Researcher: How does a helical minibinder cover a site that mixes charged side chains, small alanines and a glycine-rich loop? The target is a SnoaL-like domain protein from Pseudomonas.

Target sequence: MTTLTTELLDDIVAAFNEHDAEKVVSFFHTEGELISASGGNGRGTLTKGRDAIREALKARFTASPDIQWMEGMSWIAANQAVTEFRVVATLPDGGKLDVLGCDVWEFSGDKILRKNTYYKQ

Starting binder, 85 residues: GERELLEEQKALKAKLVILDAIKDKLVKLNEKYNDLKAKANGGEAAEYAKIIGALAVAIMTVSVMMEAAEVKLRKVERELRKYHQ

Predicted starting complex, target first:
């Protein structure tokens, strides 16, 4: 069984920070789920499957071309992990996002089965 | 002043209700097309995949619009709290 490592998590976060939608998608399981923190009136937004995730990521990077995740710290337990981070972005209306948040991850082998994001209020 | 902030708060809350309703409909459509794709073969599956992709773009676009409104709403509500010190 593939062991989840902080190196793998760092590579995934680096791909997000490069705004490389194809590279990010390559880390996802074919049935992978991306759950965003915002835009769901407290529930977030679920995107399932590589094709949908690819298009959603392209749209996200277009909407906030300067978005970055930084100050990451991860904890791993078997096939699950938590990454704490700071995310900063300019929003389409010129507003600013600058919040602490966390990703709760589940993996199948070395592929992301679920990435569930929370922002601190 | 406080009256303008209250009007802006009301407008932002109304906008979020509308955007959330639109997003819910898009998400339900996405679920239906994913189910159809899972049952489809060859050419039909490819056509459903195109629709799913377009829905993913629309859903993310609405989600980012909601995010922007949420950020503004938090700022307005912080300013309103100053009138209750």
């Amino acid at each position: 069984m593939t062991t989840l490592t902080t190196e793998l998590l760092d590579d995934i976060v680096a791909a997000f920070n490069e705004h490389d939608a194809e590279k990010v998608v390559s880390f996802f399981h074919t049935e992978g789920e991306l759950i965003s923190a915002s835009g769901g009136n407290g529930r977030g937004t679920l995107t399932k499957g590589r094709d949908a995730i690819r298009e959603a990521l392209k749209a996200r990077f277009t909407a906030s071309p300067d978005i970055q995740w930084m100050e990451g710290m991860s904890w791993i337990a078997a096939n699950q992990a938590v990454t704490e981070f700071r995310v900063v972005a300019t929003l389409p209306d010129g507003g600013k996002l600058d919040v602490l948040g966390c990703d709760v991850w589940e993996f199948s082998g070395d592929k992301i089965l679920r990435k569930n994001t929370y922002y601190k209020q | 002043g406080e009256r303008e902030l209250l009007e802006e708060q009301k407008a932002l809350k109304a906008k979020l209700v509308i955007l959330d309703a639109i997003k819910d409909k898009l998400v339900k459509l996405n679920e239906k097309y994913n189910d159809l794709k899972a049952k489809a073969n060859g050419g039909e599956a490819a056509e459903y995949a195109k629709i799913i992709g377009a829905l993913a773009v629309a859903i993310m676009t609405v989600s980012v619009m909601m995010e922007a409104a949420e950020v503004k709403l938090r700022k307005v509500e912080r300013e309103l709290r100053k009138y209750h010190q």

Modeller: It begins by relying mainly on its second helix. All structures and binding outcomes here are computed, not measured.

Researcher: Binder E67, on that helix, forms a salt bridge with target R60 and lies against S38 and L91. Is E67W predicted to bind more strongly?

Modeller: No, it appears far weaker, with no reliable pose. Losing the charge pair and adding bulk may both hurt.

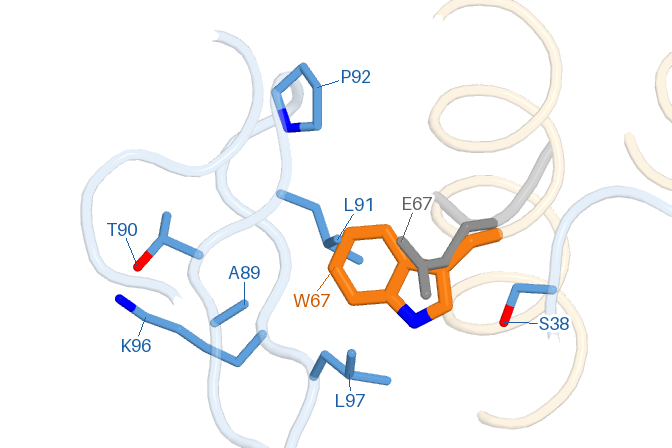
E67W overlaid on the parent's pose, old side chain gray and new orange, with target residues including S38 and L91 in blue. Each close-up shows one of several predicted models, with close polar atoms joined by dashes; the description keeps to bonds found in a majority of the models.

Researcher: Binder D20 grazes target N41, and binder A56 rests on target A52. Would D20T+A56W bind less well than the parent?

Modeller: Yes, far less well in the prediction, and its placement is uncertain. Tryptophan may crowd the target helix, though neither edit is tested alone.

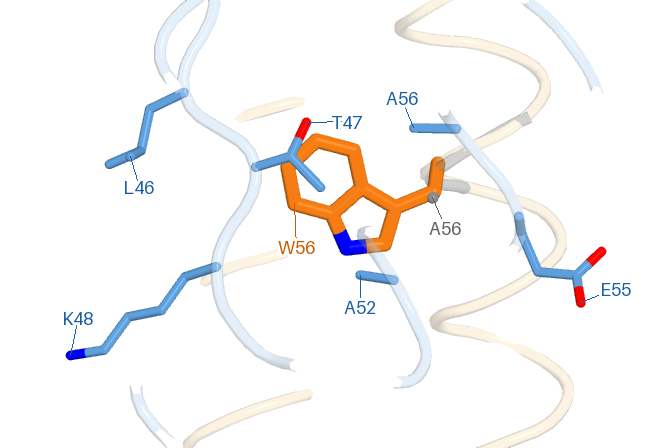
A56W overlaid on the parent's pose, near target T47, A52 and E55.

Researcher: Binder M60 lies across target A56, A59 and R60. Is M60V a stronger binder or a weaker one?

Modeller: A much weaker one is predicted, without a dependable pose. Short, branched valine probably cannot span the patch that methionine covers.

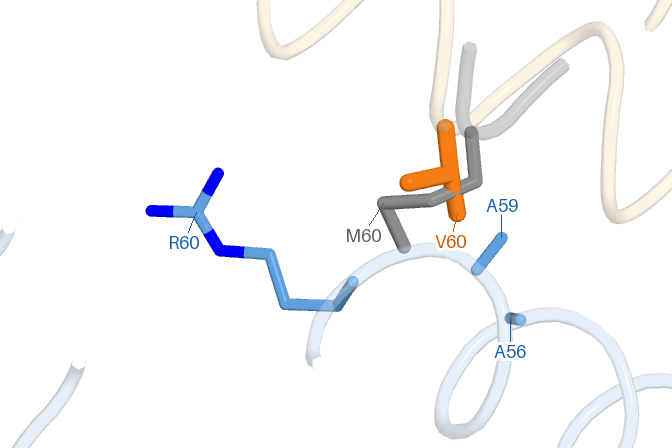
M60V with target A56, A59 and R60.

Researcher: Binder D20 and E70 both skim the target loop spanning S38 to N41. Would D20E+E70R make the binder better?

Modeller: Probably not; it looks far worse, with no clear modelled placement. Longer side chains or the reversed charge might suit that loop poorly.

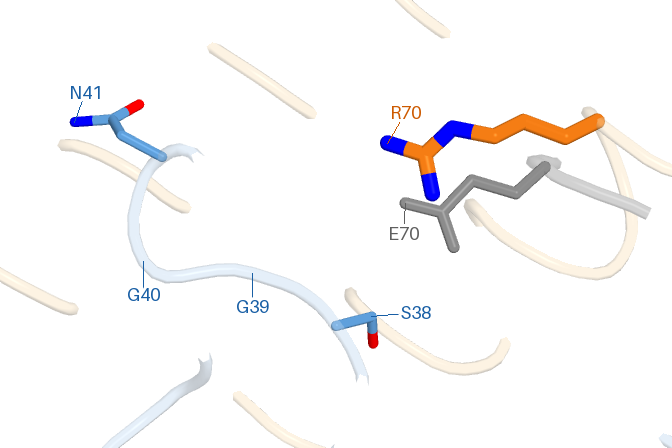
E70R beside target S38, G39, G40 and N41.

Researcher: Binder S63 hydrogen-bonds to target T45, while binder E67 pairs with target R60. What is predicted for S63P+E67L?

Modeller: Decline. It is large, and the pose is unresolved. Proline may distort the helix, and leucine cannot keep the salt bridge.

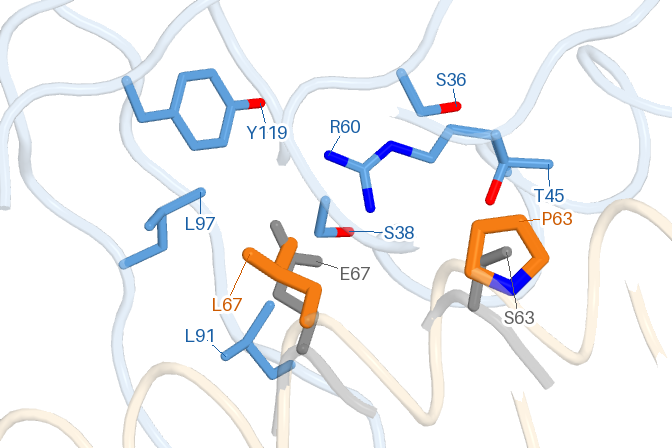
S63P+E67L with target T45, R60 and L91.

Researcher: Binder V57 sits against target E55. Is V57A predicted to bind more strongly?

Modeller: Yes, much more strongly, and it becomes the parent. Alanine still meets target E55, so contacts alone don't explain the gain. It may fit more easily, and it favors helices more than valine does.

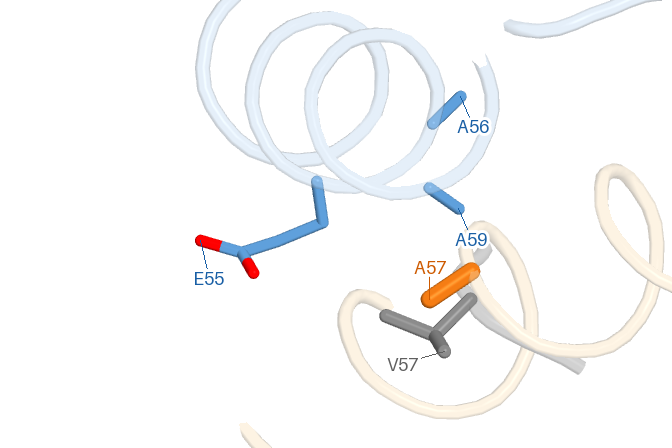
V57A with target E55, A56 and A59.

Researcher: Binder A56 rests on target A52, and binder K72 now only brushes target D93. Would A56G+K72R bind less well?

Modeller: No, it is predicted to bind better, and both edits carry forward. Binder G56 lightly touches the target, while R72 has no lasting partner.

On the binder's first helix, D20 and N30 gain hydrogen bonds to the backbone of target G40 and K48, and V27 meets target L46. Bonds to target N41 and T45 disappear. Glycine may let the binder settle differently, but this step doesn't separate the edits.

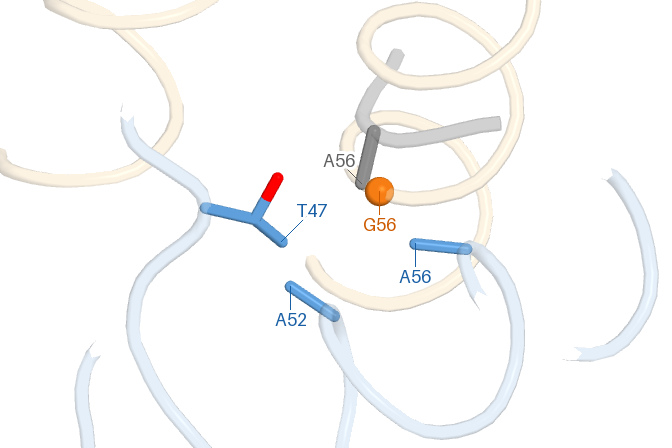
A56G with target T47, A52 and A56.

Researcher: Binder N30 lies against target K48 and bonds to its backbone; binder M65 has no regular contact. Is N30R+M65E stronger or weaker?

Modeller: Far weaker, by prediction. Arginine bonds to the backbone of target L46 instead, and glutamate touches target P92. Binder K23 and S63 gain hydrogen bonds, but D20, V27 and N34 lose contacts, suggesting an unfavorable shift of the first helix.

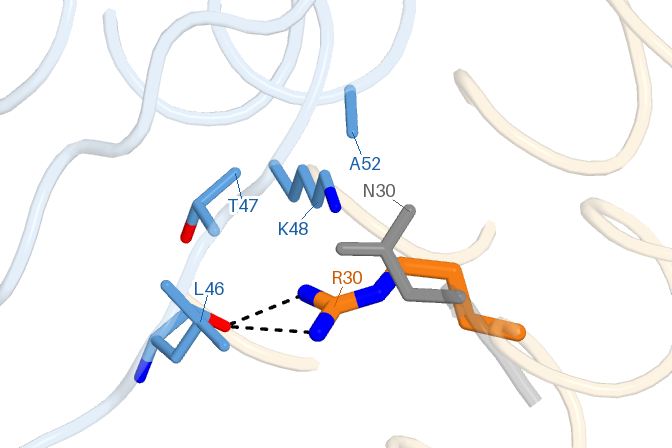
N30R with target L46, T47 and K48.

Researcher: Binder G56 just reaches target T47, A52, E55 and A56. Would G56Y make the binder better?

Modeller: Probably not; predicted binding is far worse, with no trustworthy pose. There seems to be no room for a ring.

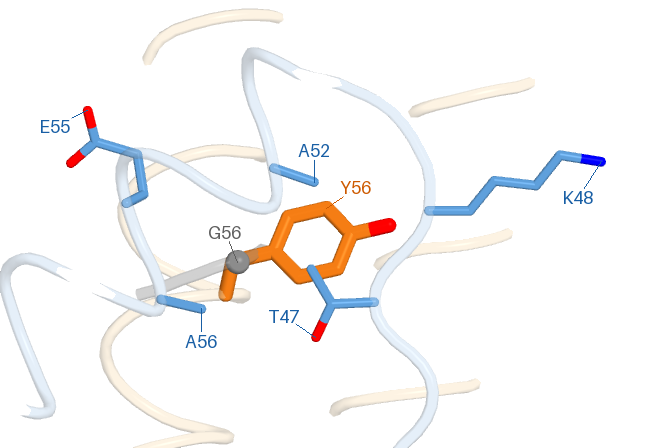
G56Y with target T47, A52, E55 and A56.

Researcher: In this parent, binder E67 pairs with target R60, touches L91 and hydrogen-bonds to Y119. What is expected of E67D?

Modeller: Decline. Aspartate keeps the salt bridge and bonds to target S38, but loses L91 and Y119. Binder S63 and E70 also lose contacts. Reach apparently matters alongside charge.

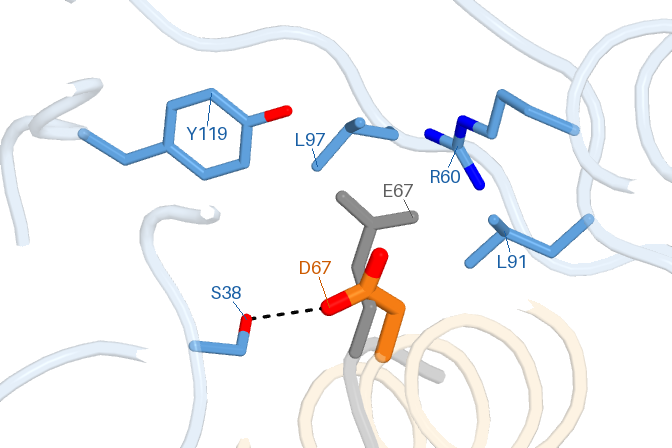
E67D with target S38, R60, L91 and Y119.

Researcher: Back at binder G56, with its faint contacts around target A52, is G56N predicted to bind more strongly?

Modeller: No, it appears far weaker. Asparagine presses on target A52 and binder K23 bonds to target T45, but binder V27 and N30 lose their hold on target L46 and K48. Even a modest side chain may wedge the surfaces apart.

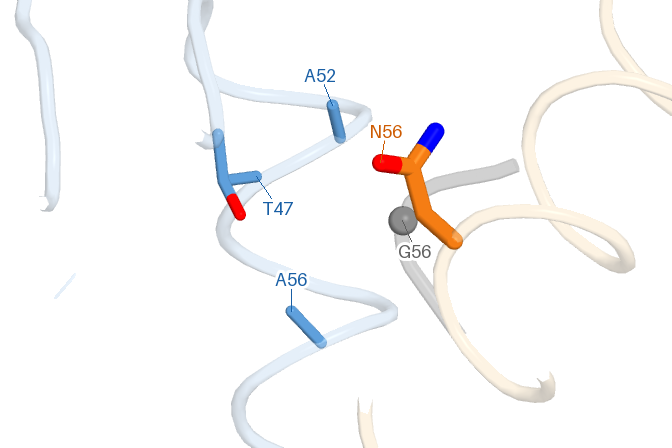
G56N with target T47, A52 and A56.

Researcher: Binder E31 grazes target L46, and binder N34 bonds to the backbone of target K48. Would E31L+N34M bind less well?

Modeller: No, about as well in the prediction, so the parent stays. Both new side chains lie against target K48, and methionine also meets G49. That packing may offset the lost hydrogen bond.

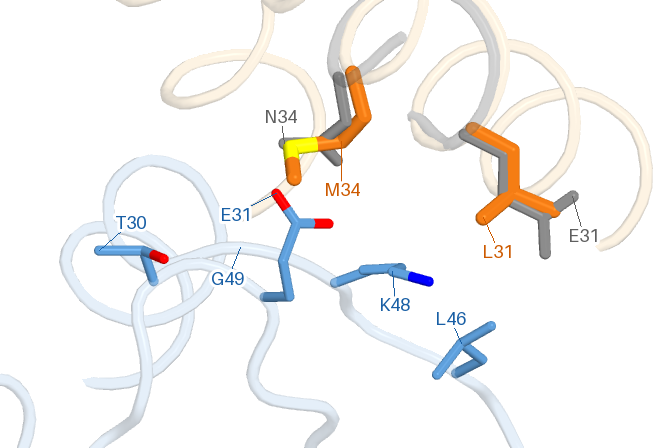
E31L+N34M with target L46, K48 and G49.

Researcher: Binder D20 touches target G40 and bonds to its backbone, while binder M66 covers target G39. Is D20S+M66S stronger or weaker?

Modeller: Much weaker, as modelled. Neither serine keeps a steady contact, and binder N30, S63 and E70 lose interactions too. Serine is probably too short to reach the loop, though either edit could dominate.

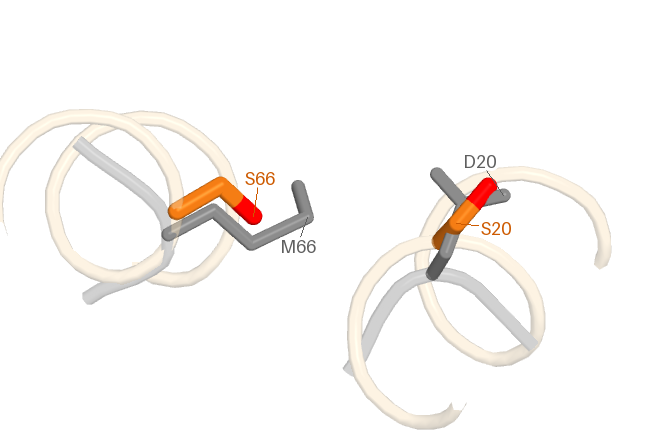
D20S+M66S, with the parent overlaid on the variant's pose and no target residue near enough to draw.

Researcher: Binder A49 brushes target D51, and binder I52 rests on target D51 and A52. Would A49F+I52T make the binder better?

Modeller: Probably not; the prediction looks worse. Phenylalanine lies against target D51 and threonine hydrogen-bonds to it, but packing between position 52 and target A52 goes, as does that between binder N30 and target K48. The new contacts apparently don't repay those losses.

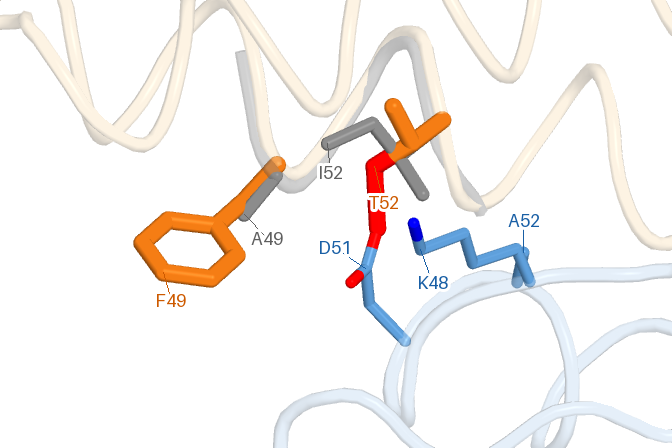
A49F+I52T with target K48, D51 and A52.

Researcher: Binder E67 engages target R60, L91 and Y119; binder E70 bonds to target S38 and the G39 backbone. What is predicted for E67T+E70P?

Modeller: Decline, and a steep one. Threonine touches target L91 and L97, while proline has no stable contact. Lost polar bonds and a disturbed helix could both contribute.

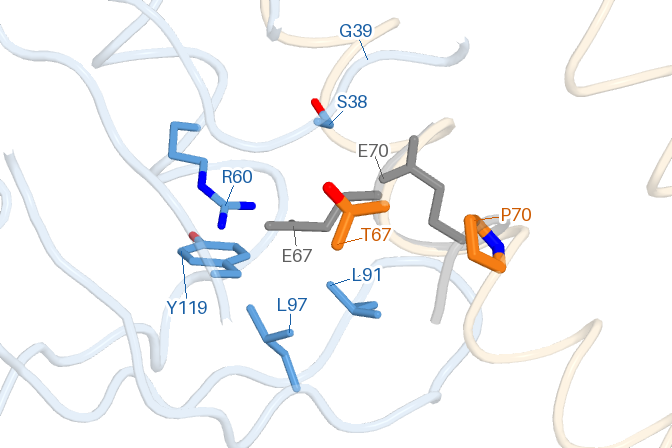
E67T+E70P with target S38, G39, R60 and L91.

Researcher: Binder N34 bonds to the backbone of target K48, and binder S63 sits against target T45. Is N34Q+S63N predicted to bind more strongly?

Modeller: No, it appears comparable, and the parent stays. Glutamine keeps the backbone bond, and asparagine bonds to target S36 and T45. Losses elsewhere, including binder E70's bond to target S38, may cancel the gains.

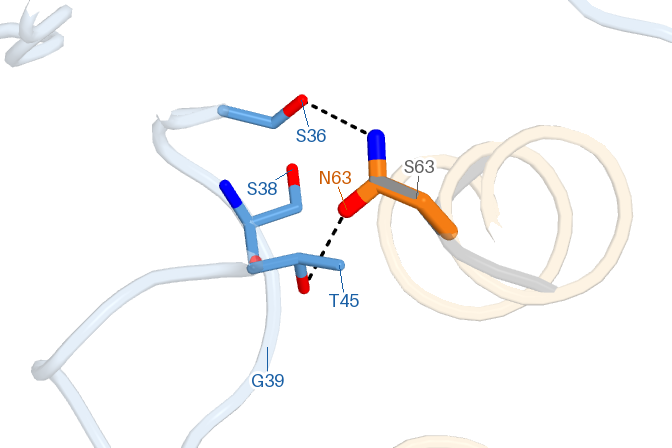
S63N with target S36, S38 and T45.

Researcher: Which design comes out best?

Modeller: The one carrying A56G+V57A+K72R, predicted to bind far better than the start, with a confidently modelled interface.

Final binder: GERELLEEQKALKAKLVILDAIKDKLVKLNEKYNDLKAKANGGEAAEYAKIIGALGAAIMTVSVMMEAAEVRLRKVERELRKYHQ

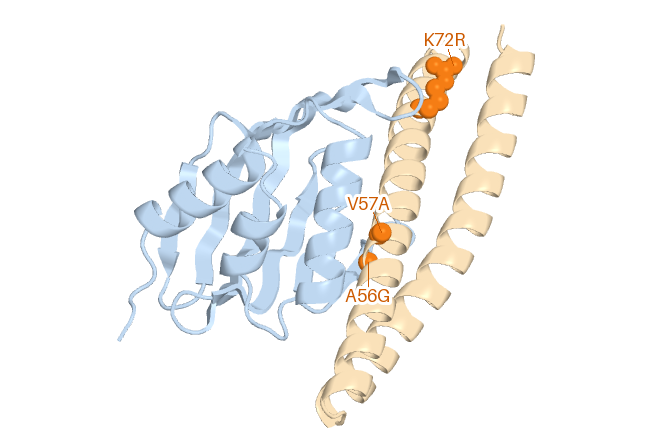
The final complex, target pale blue and binder pale orange, with side chains that differ from the start as orange spheres.

Researcher: What does this target want from a binder?

Modeller: The predictions favor small residues facing the target helix, glycine at binder position 56 and alanine at 57, beside a long nonpolar M60 spanning target A56, A59 and R60. At binder position 67 they favor glutamate, which reaches both target R60 and Y119. Binder V64, A68 and V71 pack around target L91 and P92, though no step tests them.

Along the target's glycine-rich loop, they favor binder D20 and E70 as acceptors of backbone hydrogen bonds, with M66 covering target G39. Binder V27 and N30 hold the target strand at L46 and K48. That evidence comes from contacts and paired edits, so it is less specific.

Binder positions 31, 34 and 63 tolerate some change. The predictions discourage bulk at 56, shorter side chains at 60 or 67, and probably proline within the second helix.